Interviewer: The target is a lysozyme-like protein from Thoracicalcarea, with this sequence: MLKMLLPLMTVLLLWQRAASMEELCRECLCANSGGRIGDVASCVMPVSTDCLDGVYCGPYGMTIQYWMDAGQPGDNFFDCMGDWSCANKTLDNYVNKYCQTMFVGHSAPCSCEEQVRLHHCGPYSIHAAFCNTFYDNYFEPCIRSA

The starting minibinder is: MISEEEVKEGKKKGMIQSDHILPDEESAKTAVSILKEHFEKKGYIVYYNIVKIGDKWEARVYRIKKQ

Predicted structure:
Amino acid sequence: MLKMLLPLMTVLLLWQRAASMEELCRECLCANSGGRIGDVASCVMPVSTDCLDGVYCGPYGMTIQYWMDAGQPGDNFFDCMGDWSCANKTLDNYVNKYCQTMFVGHSAPCSCEEQVRLHHCGPYSIHAAFCNTFYDNYFEPCIRSA
Amino acid sequence: MISEEEVKEGKKKGMIQSDHILPDEESAKTAVSILKEHFEKKGYIVYYNIVKIGDKWEARVYRIKKQ
Repeated sequence: MLKMLLPLMTVLLLWQRAASMEELCRECLCANSGGRIGDVASCVMPVSTDCLDGVYCGPYGMTIQYWMDAGQPGDNFFDCMGDWSCANKTLDNYVNKYCQTMFVGHSAPCSCEEQVRLHHCGPYSIHAAFCNTFYDNYFEPCIRSA
Repeated sequence: MISEEEVKEGKKKGMIQSDHILPDEESAKTAVSILKEHFEKKGYIVYYNIVKIGDKWEARVYRIKKQ
């Protein structure tokens, strides 16, 4: 009984850690998207309908071209960006499209870092200097401080 | 369909510009259609120019609130 409980508890803890890392990854991405700089507080409330400069919309600061590249989930860009579920679907679609050997050097799944680099920098620029700057100076500190 | 002079004058009156780079002209037209429909429903007058820049296309969208 006890010996069987220990393996089960280990599996549950690993599952909880994985869910927490995915949630933290998305939280930190939101906190550093759409003109936010380490602003986790704005990422726990209903999504603003405002777009930075009319271009970077929703919790992840997505553009209309990004949304189109992700297959236009929800059929209306602005409604989609104002909805956490739709914004997450858009991010999932985009990352899943580019999480492949040609761009990240391996097939799915992609790590949080790879997802963030694909999202923020684009599939052709995940190793560019500006991408390293974003990840190292803005995103990774958010992950580390949690 | 808006000149540089009209944009300059419009920005003095609160006109907002957003630029969207798309891979081809049809994608730029689609982006304009979506943006125009959205902002017109929000009470804006919407202008745009679609411009080829290198091998990409830029949708320049301008909106100003109706009085």

Designer: All structures and binding changes here are computed predictions, not measurements.

Interviewer: What does Ala31→Phe do to the starting binder?

Designer: It is predicted to be damaging. Ala31, in the binder's second helix, rests against the target's Ile64, and with phenylalanine there the complex cannot be modelled reliably. The likely reason is that a methyl group fits where an aromatic ring has no room.

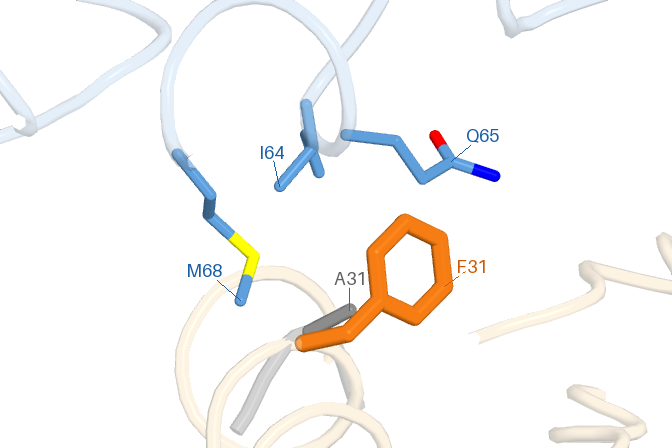
Ala31→Phe near the target's Ile64, Gln65 and Met68, with the old side chain gray, the new one orange and target residues blue. Only one of the repeated predictions is pictured each time, with dashes for its possible hydrogen bonds; the discussion ignores those that don't recur across predictions.

Interviewer: How about Ile21→Thr/Lys42→Leu?

Designer: Predicted affinity rises, and this candidate becomes the template for further substitutions. Position 21, on the binder's first strand, only grazes the target's Gln65 as either isoleucine or threonine. Position 42, in the second helix, has no consistent target contact before or after. The contacts don't explain the gain, and neither substitution can be credited alone.

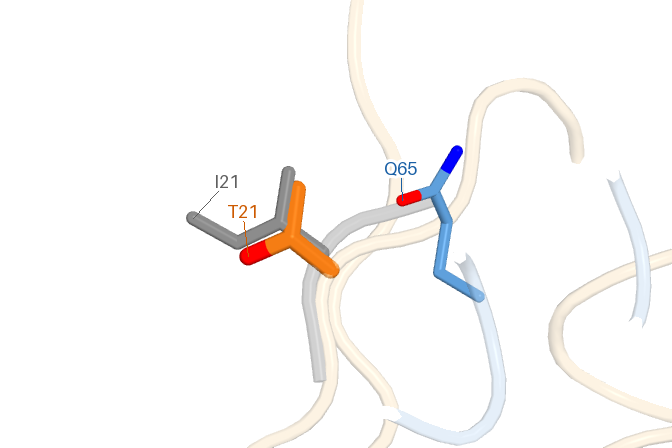
Ile21→Thr beside the target's Gln65.

Interviewer: And Ala31→Val on that template?

Designer: Predicted affinity falls. Valine still meets the target's Ile64, but the binder's first strand loses its hold: Ser18 leaves the target's Gly54, and His20 leaves the target's Val55 and Ile64. Even a small branched side chain may wedge the surfaces apart. Ala31 stays.

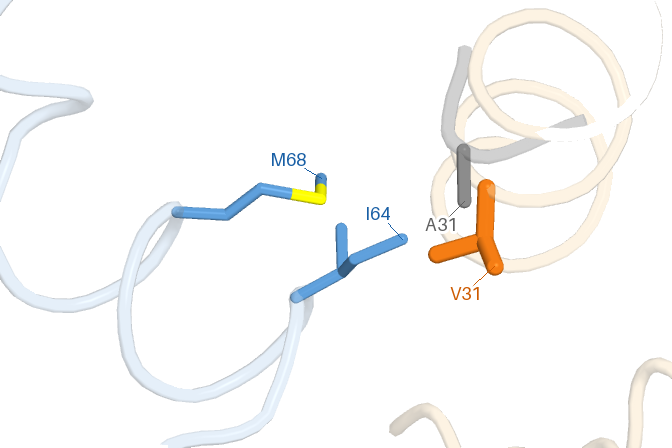
Ala31→Val with the target's Ile64 and Met68.

Interviewer: What happens with Gln17→Leu?

Designer: It is predicted to be neutral, so the template is unchanged. Gln17, on the first strand, brushes the target's Asp53, while leucine finds no lasting partner. Elsewhere, the binder's His20 gains a hydrogen bond to the target's Gln65 and its Ile34 reaches the target's Phe78, but its Ser18 loses contact with Gly54. Those shifts may roughly cancel.

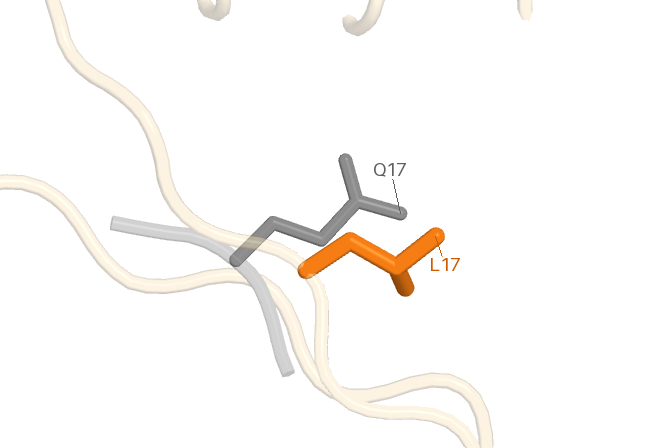
Gln17→Leu, with no target residue close enough to draw.

Interviewer: What about Ala31→Tyr?

Designer: That is predicted to be severely deleterious. The alanine's contact with the target's Ile64 gives way to a complex with no dependable arrangement. Phenylalanine, valine and tyrosine are all larger than alanine and all fare worse, which suggests that space is the constraint here. The template keeps its alanine.

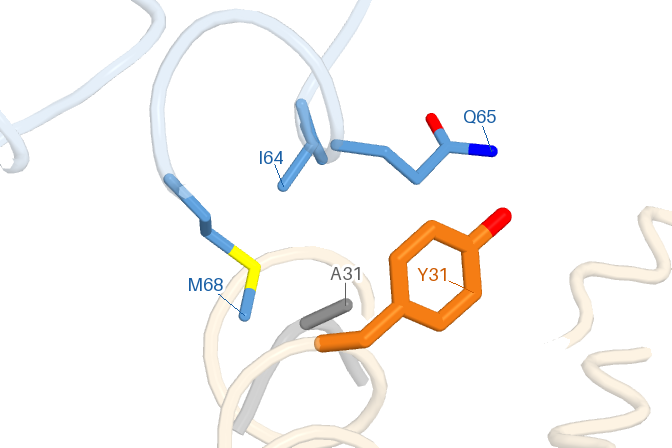
Ala31→Tyr near the target's Ile64, Gln65 and Met68.

Interviewer: How does Asp19→Leu fare?

Designer: It is predicted to be tolerated, with no real gain, and is not kept. Either side chain at this strand position only skims the target's Val55, although the binder's Ser18 slips off the target's Gly54 in the candidate. Swapping a charge for a hydrophobic group probably matters little so far toward the edge of the interface.

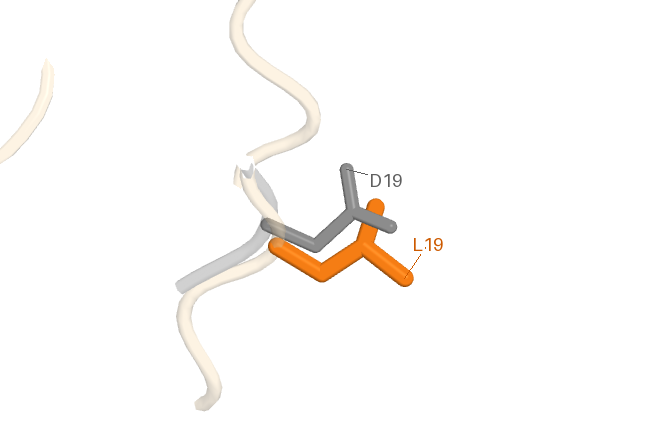
Asp19→Leu, with no target residue near enough to be shown.

Interviewer: And Ser18→His/His38→Phe?

Designer: Predicted affinity drops, and the template stands. Ser18 lies against the target's loop residue Gly54, and His38, in the second helix, against the target's Phe78. With both replaced, the binder's placement becomes uncertain. Histidine could crowd the loop, or phenylalanine could lack a useful polar feature of His38, but the pair doesn't separate these possibilities.

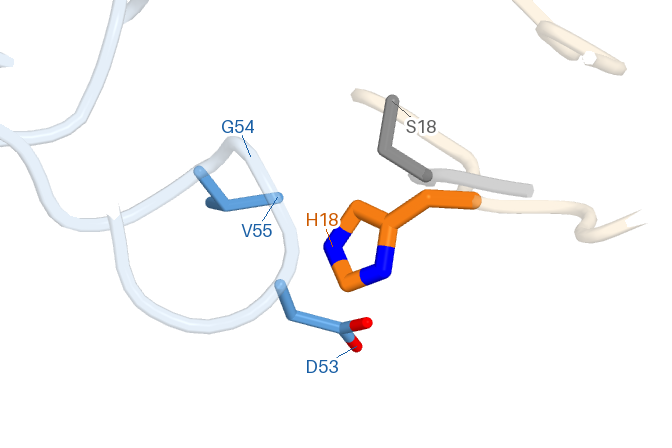
Ser18→His by the target's Asp53, Gly54 and Val55.

Interviewer: What does Ser18→Asn do by itself?

Designer: This one is predicted to be advantageous and becomes the template. Where serine rested on the target's Gly54, asparagine hydrogen-bonds to the backbone of the target's Asp53 and lies against Val55. The binder's Ile34 also picks up the target's Phe78. Loops often leave backbone groups available for hydrogen bonding, and asparagine's amide seems to have the reach to use one here.

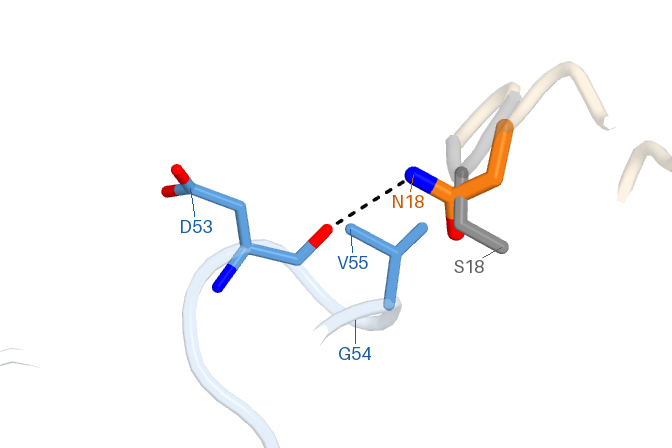
Ser18→Asn by the target's Asp53, Gly54 and Val55.

Interviewer: What comes of Leu22→Thr/His38→Lys?

Designer: Predicted affinity falls sharply, so both are discarded. In the template, Leu22 on the first strand leans on the target's Gln65, and His38 on its Phe78. The candidate has no trustworthy bound structure. Threonine offers less nonpolar surface than leucine, and lysine replaces a ring with a flexible, charged chain. Either could be responsible.

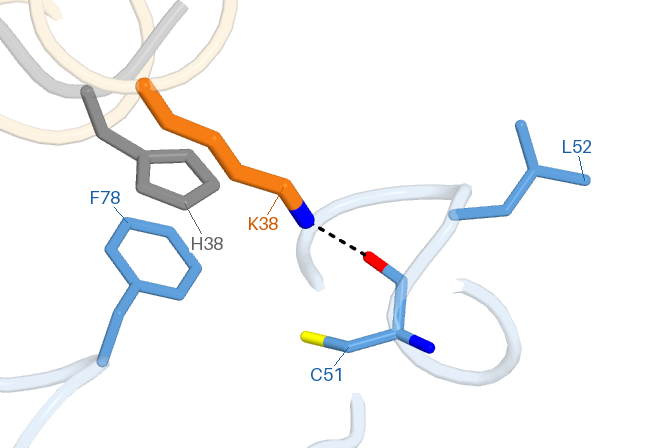
His38→Lys with the target's Cys51, Leu52 and Phe78.

Interviewer: And Thr30→Ile/Phe39→Tyr, both in the second helix?

Designer: The pair is predicted to be beneficial and is carried forward as the new template. Position 30 contacts the target's Met68 before and after, and isoleucine is plausibly a better partner for nonpolar methionine than threonine with its hydroxyl. Phe39 has no consistent contact in the preceding template, whereas tyrosine lightly touches the target's Gly54 and Phe78. Either substitution, or both, could supply the gain.

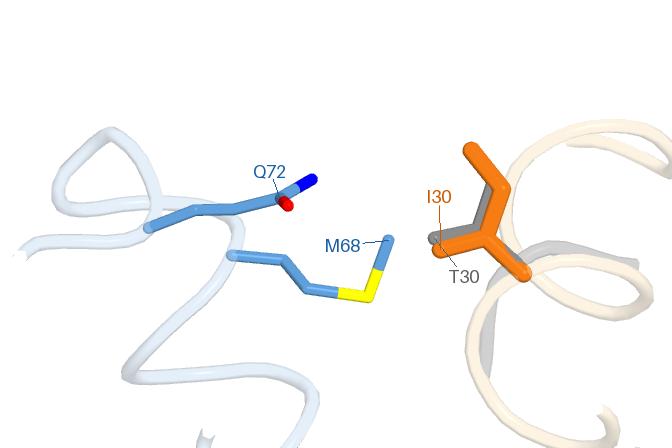
Thr30→Ile near the target's Met68 and Gln72.

Interviewer: What is the effect of His20→Phe/Leu42→Asn?

Designer: Predicted affinity hardly moves, and the template stays. His20 sits against the target's Ile64, and phenylalanine keeps that contact while adding Val55. Leu42 just reaches the target's Thr49, which asparagine does not reliably do. A small gain might offset a small loss, or both changes might matter little.

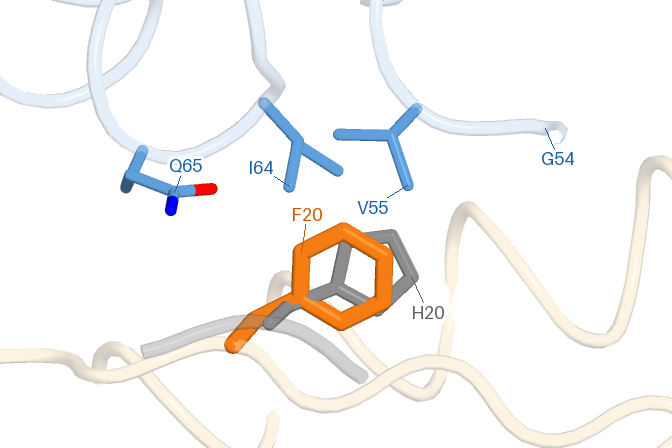
His20→Phe among the target's Gly54, Val55, Ile64 and Gln65.

Interviewer: And His20→Phe paired differently, as Met15→Leu/His20→Phe?

Designer: This is also predicted to be neutral and is not adopted. Position 15, in a binder loop, makes no regular target contact as methionine or leucine. Phe20 extends from the target's Ile64 to Val55 and Gln65. Together, the two candidates suggest that position 20 accepts either ring, and that touching more of the target need not improve predicted binding.

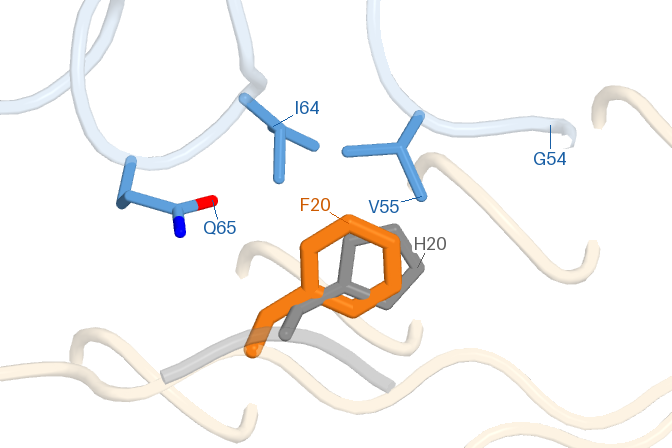
His20→Phe with the target's Gly54, Val55, Ile64 and Gln65.

Interviewer: How does Leu35→Lys/Tyr39→Phe turn out?

Designer: It is predicted to be highly damaging, and the template is retained. Leu35, in the second helix, presses against the target's Phe78, while Tyr39 grazes Gly54 and Phe78. After the substitutions, no convincing complex emerges. Earlier templates carried Phe39, so I suspect the lysine, which brings a charge to a hydrophobic contact, though that substitution is not isolated.

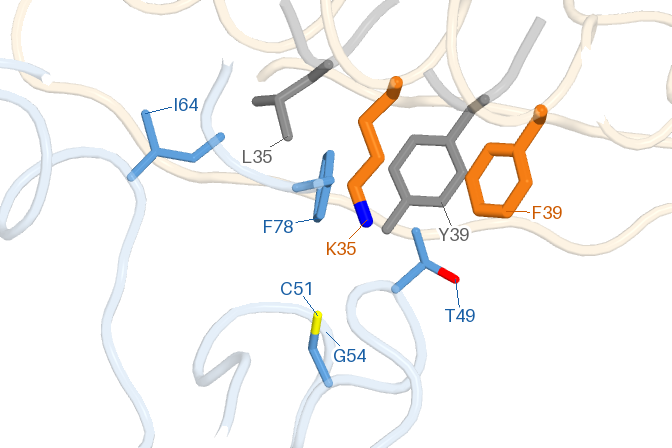
Leu35→Lys/Tyr39→Phe near the target's Thr49, Cys51, Gly54, Ile64 and Phe78.

Interviewer: What about Asp19→Asn/Leu22→Tyr?

Designer: Predicted affinity falls steeply, and neither is kept. Asn19 loses aspartate's faint contact with the target's Val55. Tyr22 still meets the target's Gln65, but the surroundings rearrange. The binder's Asn18 gives up the target's Gly54 and Val55 and lies against Asp53, and the binder's His20 leaves Ile64. New contacts form too: the binder's Pro23 with Gln65, and a hydrogen bond from its Tyr39 to the Gly54 backbone. Since position 19 tolerated leucine, the bulky Tyr22 may be what shifts the strand.

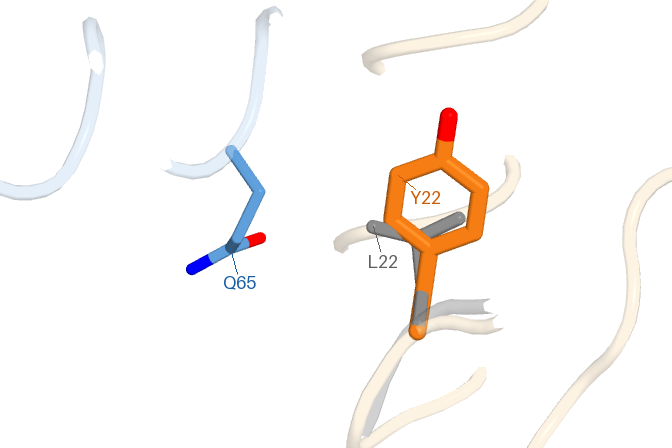
Leu22→Tyr by the target's Gln65, with the old binder laid onto the new pose.

Interviewer: What does Asn18→Gly do?

Designer: It is predicted to be strongly deleterious, so asparagine stays. The hydrogen bond to the target's Asp53 backbone disappears, as does the close fit against Gly54 and Val55. Glycine is left only brushing Asp53 and Val55. As a lone substitution, it points to the importance of the asparagine side chain, although glycine's flexibility may also loosen the strand.

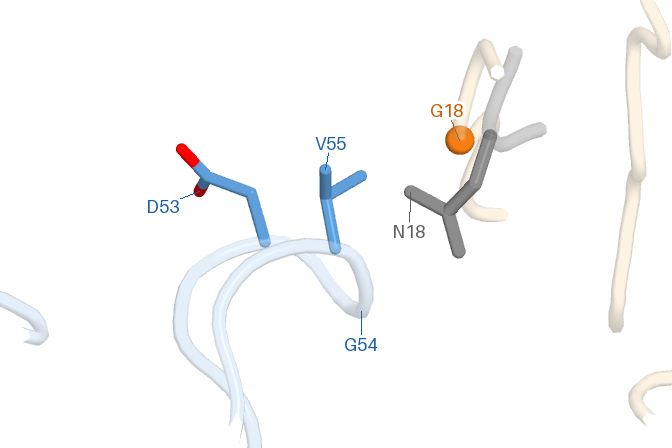
Asn18→Gly by the target's Asp53, Gly54 and Val55.

Interviewer: And His20→Arg/His38→Trp?

Designer: A large fall in affinity is predicted, leaving the template as it is. The two histidines rest against the target's Ile64 and Phe78 respectively, and without them the model cannot place the binder with any certainty. Arginine brings a charge to a nonpolar patch, and tryptophan may be too large. Every candidate replacing His38 has fared worse, but each carries a second substitution.

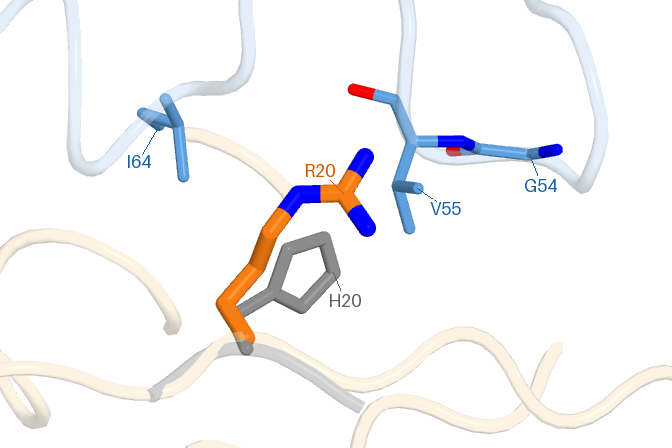
His20→Arg near the target's Gly54, Val55 and Ile64, with the variant laid onto the earlier design's pose.

Interviewer: What happens with Asn18→Val/Leu42→Pro?

Designer: The combination is predicted to be damaging and is dropped. Valine keeps contact with the target's Gly54 but loses Val55, and its side chain cannot hydrogen-bond to the Asp53 backbone. Proline loses leucine's light touch on the target's Thr49 and may distort the helix. The binder's Pro23 gains the target's Gln65, while its Ile34 loses Ile64. Both substitutions could contribute to the decline.

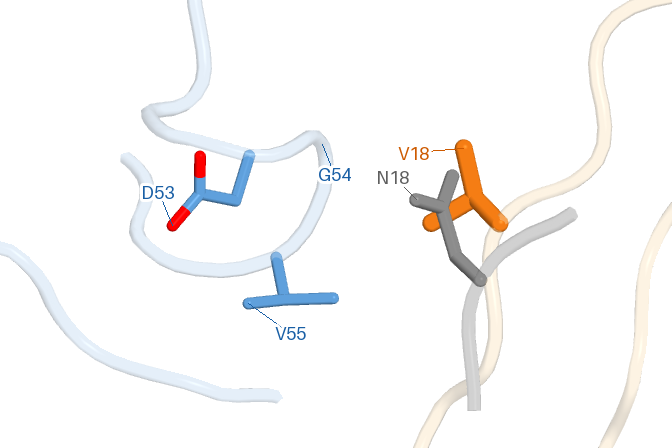
Asn18→Val by the target's Asp53, Gly54 and Val55.

Interviewer: Which design comes out best overall?

Designer: The template carrying Ser18→Asn/Ile21→Thr/Thr30→Ile/Phe39→Tyr/Lys42→Leu. It is predicted to bind far better than the starting design, and its interface is modelled with confidence. Its sequence is: MISEEEVKEGKKKGMIQNDHTLPDEESAKIAVSILKEHYEKLGYIVYYNIVKIGDKWEARVYRIKKQ

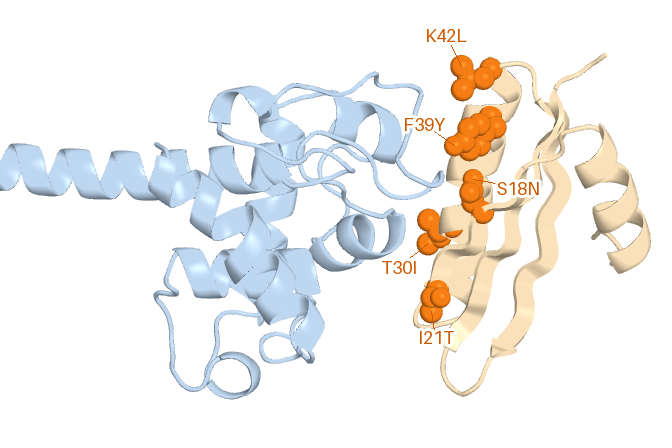
The whole final complex, with the target pale blue, the binder pale orange and side chains that differ from the start as orange spheres.

Interviewer: So what does this target want from a binder?

Designer: The predictions favor a largely hydrophobic helix face against the target's Ile64, Trp67, Met68 and Phe78. On the binder, that means Ile30 at Met68, a small Ala31 at Ile64, Ile34 spanning Ile64, Trp67 and Phe78, and Leu35 and His38 at Phe78. The case for Ile30 is shared with its companion, Tyr39.

On the binder's strand, they favor Asn18, whose short polar side chain hydrogen-bonds to the target's Asp53 backbone while fitting against Gly54 and Val55. Position 20 takes histidine or phenylalanine against the target's Ile64, and leucine suits position 22 against Gln65. Binder positions 15, 17 and 19 appear more forgiving.

The clearest things to avoid are enlarging Ala31 and stripping away Asn18's side chain. With less certainty, because the evidence comes from paired substitutions, the predictions also discourage positive charges at binder positions 20 and 35, replacing Leu22 or His38, and proline at position 42.